At this site, how can one surface satisfy both greasy and charged neighbors? The target is ribosomal RNA large subunit methyltransferase H from Bacillota. On its helices, small or greasy residues (Gly51, Ala54, Leu55) lie close to charged ones (Glu58, Lys59, Arg119). A binder must fill the first group snugly without burying the second against unsuitable side chains. The starting binder is an 80-residue miniprotein whose two long helices are joined by a glycine-rich loop. Structures and binding outcomes alike are computed from models of the two proteins together, not measured.

Target sequence: MMHVHLIYVGEFSANYFAGAQSEYEKRLSGFAKVVSHPIKESPLPEKPAGGAIALALEKEATQILDVLGKLSACYKMSLCIEGRELSSLGLAQLMEDLPHQGYSSVAFAIGSSYGLSDRVVSACDRQLSFSKMTFPHQLMRVILTEQIYRAFSINAGRAYHK

Starting binder, the first baseline: HKLKKKLKKLIKKLKNQIKDLIEVIIESIELIKDVIKKGGGNKKNLIKLIKIVIKIIITEIIEIIKTIIKIIKVIKKILQ

Modelled complex:
Amino acid sequence: MMHVHLIYVGEFSANYFAGAQSEYEKRLSGFAKVVSHPIKESPLPEKPAGGAIALALEKEATQILDVLGKLSACYKMSLCIEGRELSSLGLAQLMEDLPHQGYSSVAFAIGSSYGLSDRVVSACDRQLSFSKMTFPHQLMRVILTEQIYRAFSINAGRAYHK
Amino acid sequence: HKLKKKLKKLIKKLKNQIKDLIEVIIESIELIKDVIKKGGGNKKNLIKLIKIVIKIIITEIIEIIKTIIKIIKVIKKILQ
């Protein structure tokens, strides 16, 4: 059974994000062991200077790298807009291939609204993008979880993906 | 009058930039100390962090220098 690690910065600001996340995590738990790793978001003022933003990302990166460094036999993916796009079928194929490549777990790292430090990106095996469009990062967390569930559903031959 | 108002805004911007730089330096030292305190860590990762911190600090200094240059230009126009 595959372990799926969700590493994310910050908390949901609205109950509807938390509700949606909980639903797809429940569905995903039928296929995989889901492990959540919340990362404390570094506080920033309303109009932060570039240096403050960059340092906040490095503080978050230190926590993310600590989590990633403790995972064995783990394929690591970072979500970033500059990453490579995958179709739902592409993600399903990637997930199906991981055990054959010697991985027992997969990790997805999701940054704050300001993104992820290059240290995190460099520590990951793949940079994943959903779209060239920009989405709120909390919604992206929900979308990621749904797409992981969709990938497992495809591999199990279920009719969820049409 | 327009130039004097612009000068006042630039000086305020400079003061804020210097305050931000000082805070970035202090917080960066604390971050590096925390990473070192964890010990036995990846030497390569620590070196990457230090390089990133240095780049952040240099970038902030360059922005301060740009603001100082703008202030000097405005002062020259006021004195003409």

Variant 1: asparagine 45 to tyrosine

What happens when a large aromatic ring replaces a small polar side chain near the start of the binder's second helix? In the baseline, Asn45 only grazes the target's Leu65 and Arg119.

Prediction: The variant is predicted to bind worse, so the baseline stays. The model no longer places the binder reliably, and the new contacts can't be read. A likely reason is size: tyrosine may need more room than this edge offers.

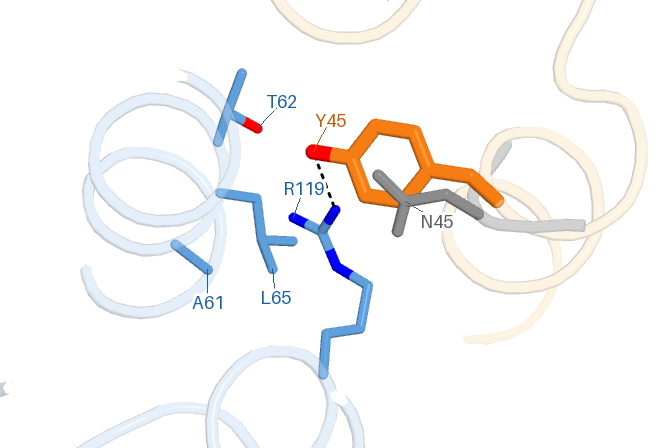
Close-up of asparagine 45 to tyrosine, with the old side chain gray, the new one orange and the target's Ala61, Thr62, Leu65 and Arg119 blue. Only one of the repeated predictions is pictured each time, with dashes for its possible hydrogen bonds; the text goes by what most predictions agree on, which may be fewer bonds.

Variant 2: isoleucine 56 to glycine, glutamate 60 to arginine

Can the second helix give up a greasy side chain and reverse a charge one turn later? In the baseline, Ile56 rests against the target's Gly51 and Ala54, while the side chain of Glu60 hydrogen-bonds to the backbone of Gly51.

Prediction: It comes out far behind, and the baseline is unchanged. No dependable placement remains to show new contacts. Glycine offers no side chain to cover the target's small residues, which probably hurts, but the two changes can't be judged separately.

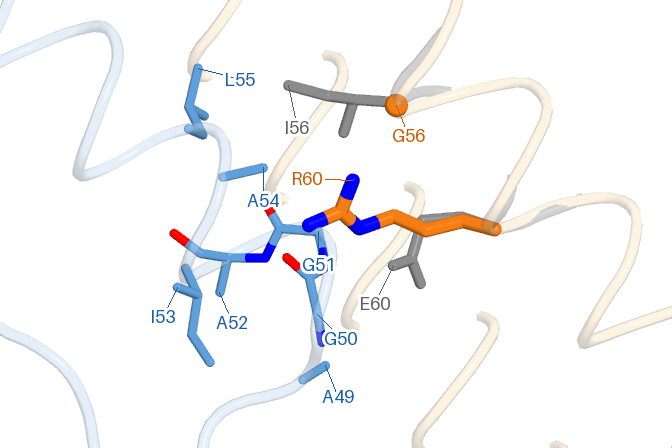
Close-up of isoleucine 56 to glycine and glutamate 60 to arginine, laid onto the earlier pose, near the target's Gly51, Ala54 and Leu55.

Variant 3: valine 24 to phenylalanine, leucine 31 to glutamate

What if the first helix gains bulk at one position and a negative charge at another? In the baseline, Val24 sits on the target's Gly51, and Leu31 lies against Glu58 and Lys59.

Prediction: This pair is predicted to bind far worse; the baseline holds. The modeled placement is too uncertain to assign contacts. Glutamate 31 could be repelled by the target's Glu58, though the larger ring at position 24 may be equally to blame.

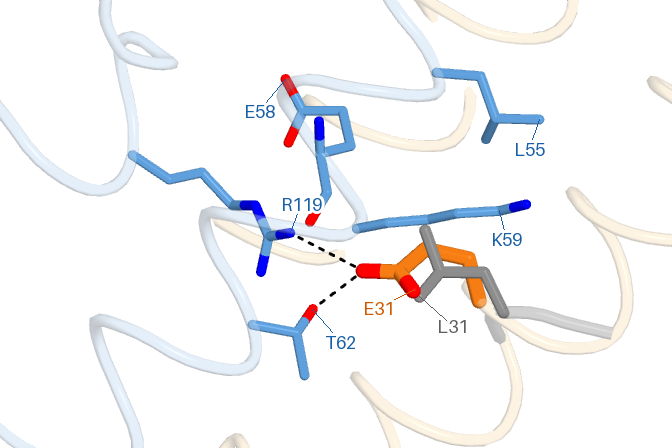
Close-up of leucine 31 to glutamate, with the target's Glu58, Lys59 and Arg119 among the residues drawn.

Variant 4: isoleucine 52 to serine

Does a greasy side chain belong between two charged target residues, or does a small polar one? In the baseline, Ile52, midway along the second helix, lies against the target's Glu58 and Arg119.

Prediction: The serine comes out far ahead and becomes the new baseline. Ser52 keeps its contact with Glu58 but gives up the one with Arg119. Fewer contacts, better prediction: the likely reason is that a small polar residue suits charged surroundings better than a greasy one.

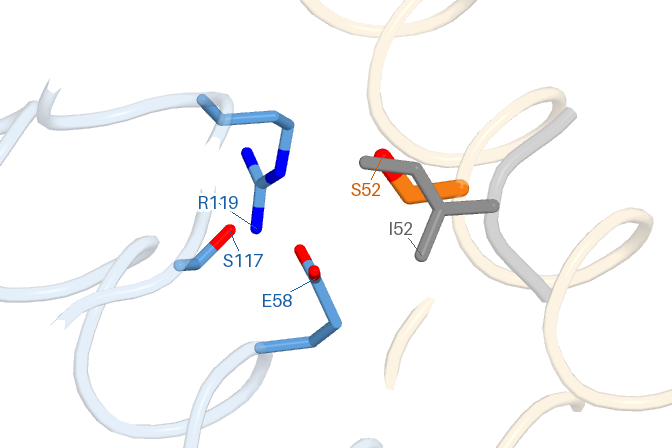
Close-up of isoleucine 52 to serine beside the target's Glu58, Ser117 and Arg119.

Variant 5: serine 28 to glycine

How much does the side chain at position 28 matter? Ser28, on the first helix, just brushes the target's Leu55.

Prediction: There is no real difference, and the baseline keeps serine. Gly28 brushes Leu55 in the same light way, so the serine side chain seems to add little here.

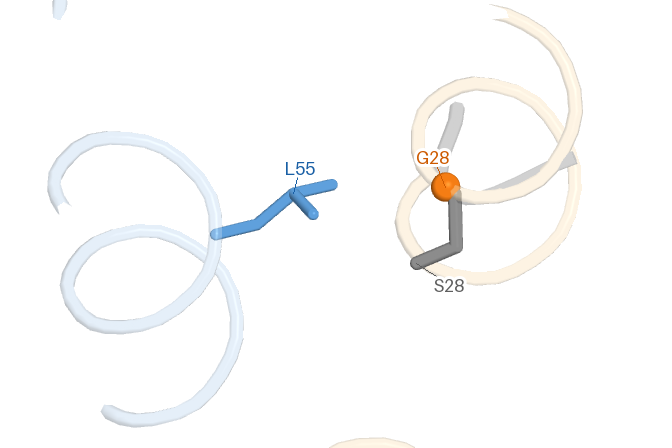
Close-up of serine 28 to glycine beside the target's Leu55.

Variant 6: glycine 41 to leucine, glutamate 60 to methionine

What do two greasy replacements do, one in the loop and one far along the second helix? Gly41 has no steady contact with the target, while Glu60 packs against Gly51 and hydrogen-bonds to its backbone.

Prediction: The pair is predicted to bind better and is carried forward as the baseline. Leu41 now lightly touches the target's Thr62, Leu65 and Arg119. Met60 still covers Gly51 without the hydrogen bond. Elsewhere, the binder's Asp20 gains contact with Ala49, and Val24 moves from Gly51 to Leu55. Added greasy surface may help, but this test doesn't say which change matters.

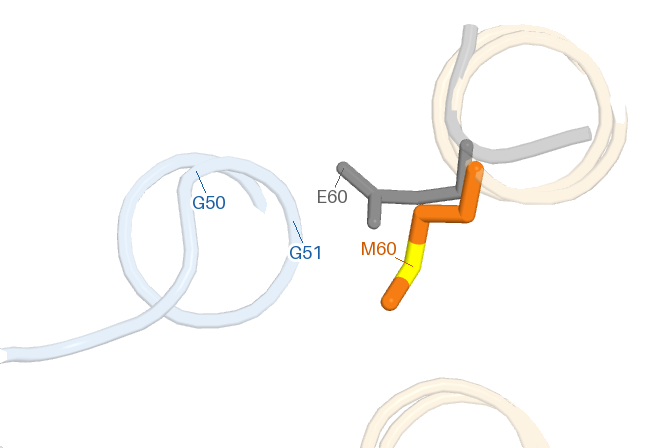
Close-up of glutamate 60 to methionine beside the target's Gly50 and Gly51.

Variant 7: leucine 41 to alanine

Does the loop need leucine's full length? In the baseline, Leu41 makes only light contact with the target's Thr62, Leu65 and Arg119.

Prediction: It comes out about level, and the baseline keeps leucine. Ala41 has no steady contact, while the binder's Glu27 gains one with Leu55. Leucine's light touches apparently contribute little on their own.

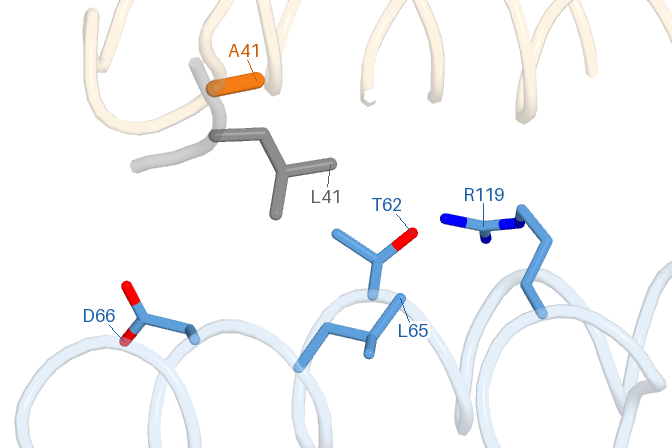
Close-up of leucine 41 to alanine near the target's Thr62, Leu65, Asp66 and Arg119.

Variant 8: glutamate 27 to isoleucine, leucine 49 to arginine

Can a charge be removed from one helix and another added to its partner? In the baseline, Glu27 forms a salt bridge with the target's Lys59, and Leu49 packs against Arg119.

Prediction: The double change is predicted to bind far worse, so the baseline remains. The model offers no trustworthy new contacts. Isoleucine can't replace the salt bridge, and arginine 49 would bring positive charge toward Arg119; either could account for the loss.

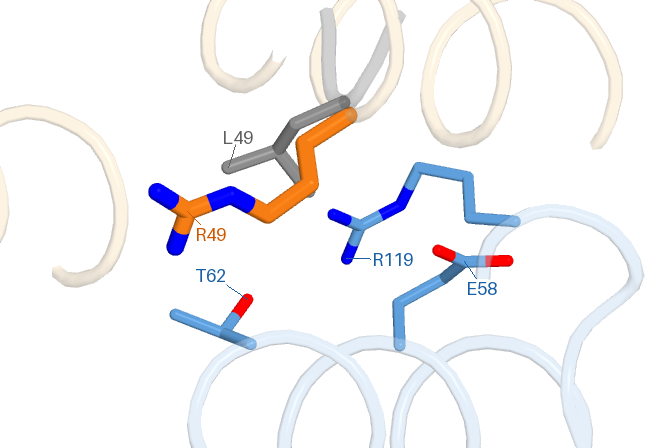
Close-up of leucine 49 to arginine, laid onto the earlier pose, near the target's Glu58, Thr62 and Arg119.

Variant 9: serine 28 to tyrosine

If position 28 has only a light contact, is there space for something large? Ser28 still just brushes the target's Leu55.

Prediction: Tyrosine comes out far behind; serine stays in the baseline. The binder's placement becomes unreliable. Since glycine is tolerated here, bulk is the likely problem.

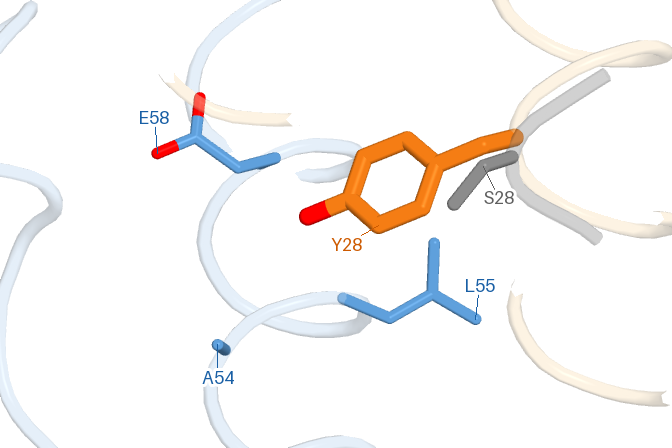
Close-up of serine 28 to tyrosine near the target's Ala54, Leu55 and Glu58.

Variant 10: serine 52 to leucine

What does a greasy side chain do at position 52 in the current baseline? Ser52 lies against the target's Glu58.

Prediction: The leucine variant is predicted to bind far worse and isn't kept. Its contacts can't be read with confidence. Together with the earlier isoleucine-to-serine result, this suggests that a larger, greasy residue is a poor match for the charges around Glu58.

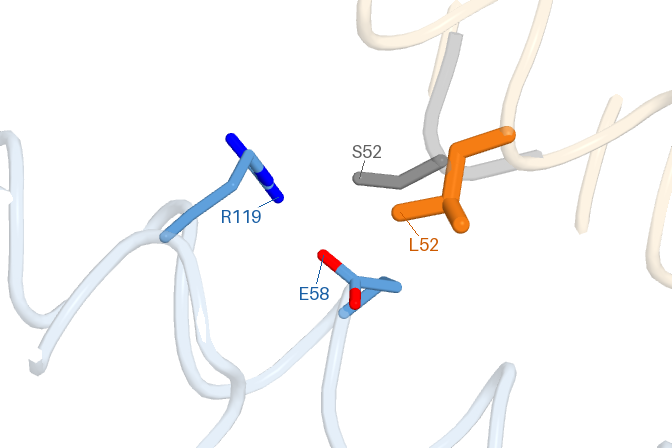
Close-up of serine 52 to leucine beside the target's Glu58 and Arg119.

Variant 11: valine 24 to threonine, leucine 49 to asparagine

Can polar side chains take over from two greasy ones? In the baseline, Val24 packs on the target's Leu55, and Leu49 on Arg119.

Prediction: It falls far behind, leaving the baseline in place. No reliable contacts emerge. Both changes swap greasy surface for polar, which probably weakens the packing, but their shares can't be separated.

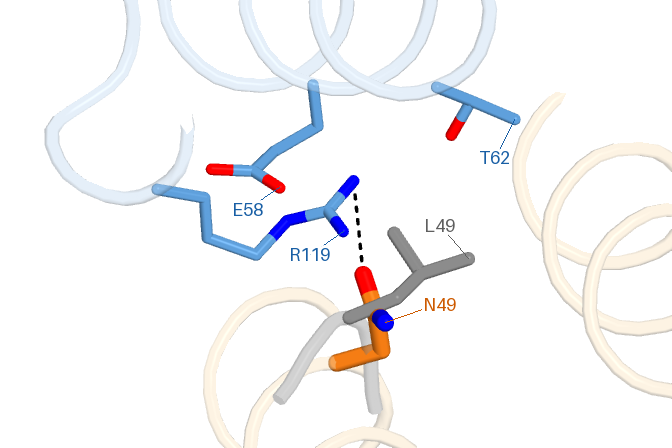
Close-up of leucine 49 to asparagine near the target's Glu58, Thr62 and Arg119.

Variant 12: glycine 40 to threonine

What does a modest side chain do in the loop, next to position 41? Gly40 barely reaches the target's Asp66.

Prediction: The threonine comes out ahead and joins the baseline. Thr40 now packs on Asp66, and the binder's Leu41 settles on Thr62, while Leu31 loses its contact with Glu58. Threonine is small and partly polar, which plausibly suits a spot beside an acidic residue.

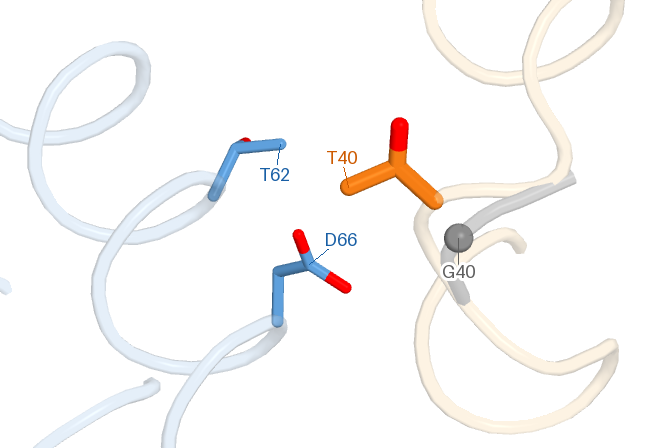
Close-up of glycine 40 to threonine beside the target's Thr62 and Asp66.

Variant 13: aspartate 20 to glutamine

Is the negative charge at position 20 useful, or will a longer neutral side chain do? Asp20, on the first helix, packs on the target's Ala49.

Prediction: Glutamine is predicted to bind worse, and aspartate stays. Yet Gln20 keeps the packing and adds a side-chain hydrogen bond to the backbone of Ala49, while the binder's Ser52 gains one to Glu58. The contacts don't explain the loss.

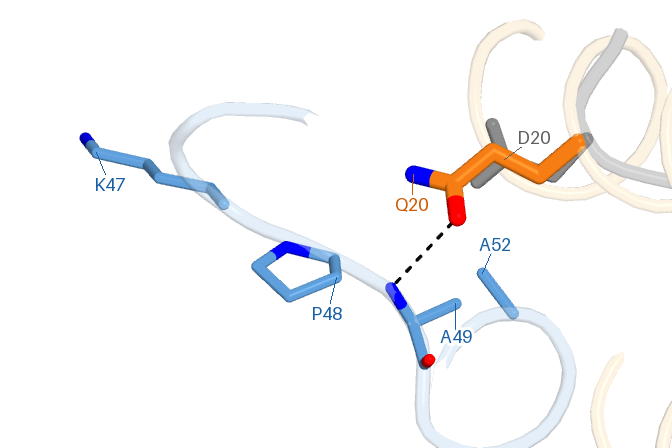
Close-up of aspartate 20 to glutamine near the target's Lys47, Pro48, Ala49 and Ala52.

Variant 14: serine 28 to glycine

Does glycine at position 28 behave differently now that the loop and second helix have changed? Ser28 again only skims the target's Leu55.

Prediction: The two are nearly indistinguishable, so the baseline is unchanged. Gly28 keeps the same faint contact, and the binder's Leu31 regains Glu58. That extra contact brings no clear predicted gain.

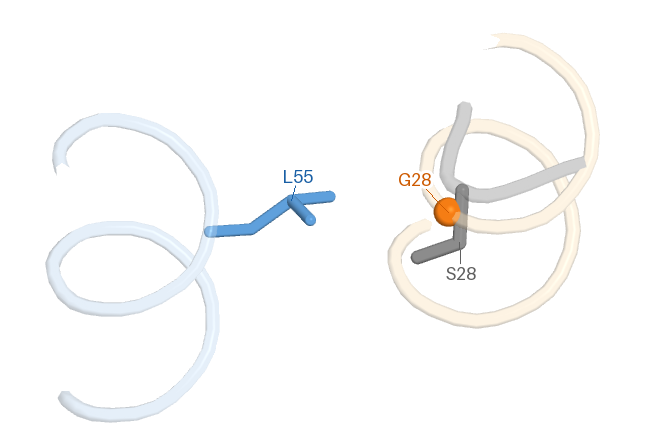
Close-up of serine 28 to glycine in the later baseline, beside the target's Leu55.

Variant 15: isoleucine 56 to methionine

Will another greasy side chain, longer and more flexible, serve at position 56? Ile56 packs on the target's Gly51 and Ala54.

Prediction: Methionine comes out far behind, and isoleucine remains. Met56 touches Ala54 and Leu55 but not Gly51. The binder's Glu27 and Leu31 gain contacts with Leu55 and Glu58, while Asp20 loses Ala49. Isoleucine's shape may simply fit the small residues better, though the contacts alone don't account for so large a drop.

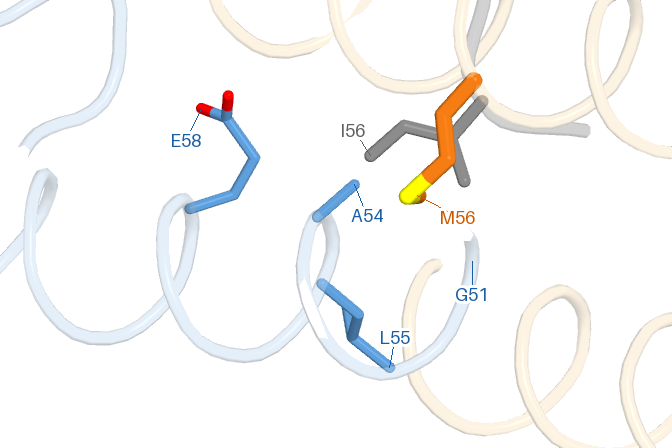
Close-up of isoleucine 56 to methionine near the target's Gly51, Ala54, Leu55 and Glu58.

Variant 16: serine 28 to glycine, lysine 38 to alanine

What if glycine 28 is combined with the loss of a positive charge near the end of the first helix? Ser28 skims the target's Leu55; Lys38 has no steady contact.

Prediction: The combination is predicted to bind worse and is set aside. Gly28 still skims Leu55 and Ala38 touches nothing steadily, but the binder's Thr40 loses Asp66 and Lys48 loses Arg119, while Leu31 gains Glu58. Glycine 28 alone is neutral in this baseline, so suspicion falls on alanine 38 or on the pairing, perhaps through an indirect effect on the nearby loop.

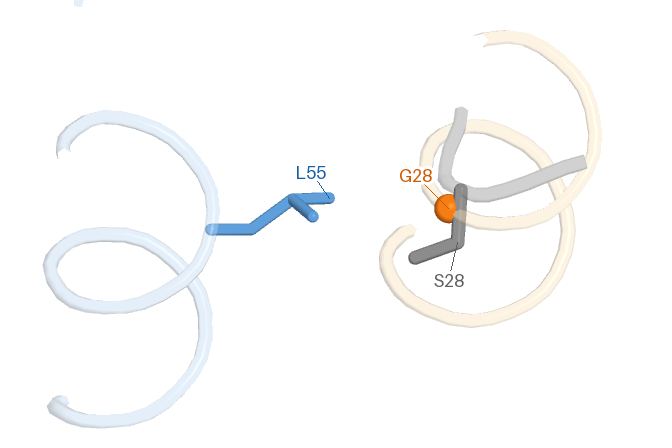
Close-up of serine 28 to glycine, from the variant that also changes lysine 38, beside the target's Leu55.

Variant 17: leucine 49 to aspartate

Could a negative charge at position 49 pair with the target's Arg119? Leu49 packs against that arginine in the baseline.

Prediction: Aspartate comes out far behind, and leucine stays. The model gives no dependable pose, so no pairing can be claimed. Leucine's greasy bulk probably matters more here than a complementary charge.

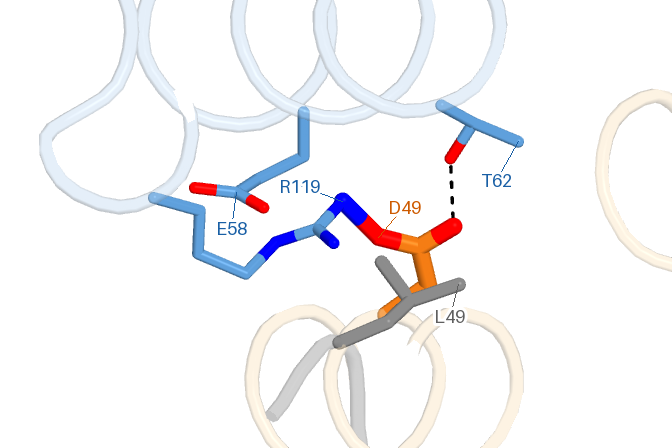
Close-up of leucine 49 to aspartate near the target's Glu58, Thr62 and Arg119.

Which design leads overall?

The best is the baseline set by variant 12, carrying serine 52, leucine 41, methionine 60 and threonine 40. It is predicted to bind far better than the starting binder.

Final binder: HKLKKKLKKLIKKLKNQIKDLIEVIIESIELIKDVIKKGTLNKKNLIKLIKSVIKIIITMIIEIIKTIIKIIKVIKKILQ

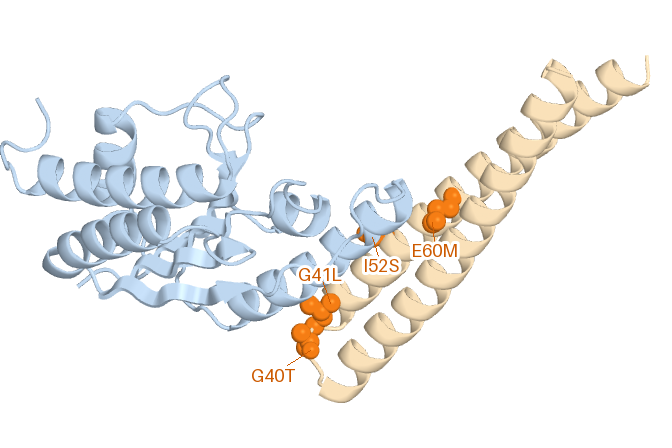
The whole final complex, with the target pale blue, the binder pale orange and the side chains that differ from the start shown as orange spheres.

What does this target want from a binder?

The predictions favor greasy side chains of the right shape at a few positions. Isoleucine 56 suits the target's Gly51 and Ala54, and even methionine is a poor substitute. Leucine 49 belongs against Arg119: aspartate alone fails to replace it in the prediction, and arginine and asparagine fare badly in paired changes. Valine 24 and leucine 31 look worth keeping, though they were changed only alongside other residues.

Beside Glu58, position 52 favors small, polar serine over isoleucine or leucine. Glutamate 27 is best kept for its modeled salt bridge with Lys59, with the caution that its removal was never tested alone. Aspartate 20 is favored over glutamine for reasons the contacts don't reveal.

In the loop, threonine 40 is favored beside Asp66, while position 41 accepts leucine or alanine about equally. Methionine 60 covers Gly51 in the best design, but its own contribution remains unseparated. Position 28 needs to stay small, and tyrosine is best avoided there and at position 45. More contacts don't guarantee a better prediction; the fit of each side chain to its neighbors is the safer guide.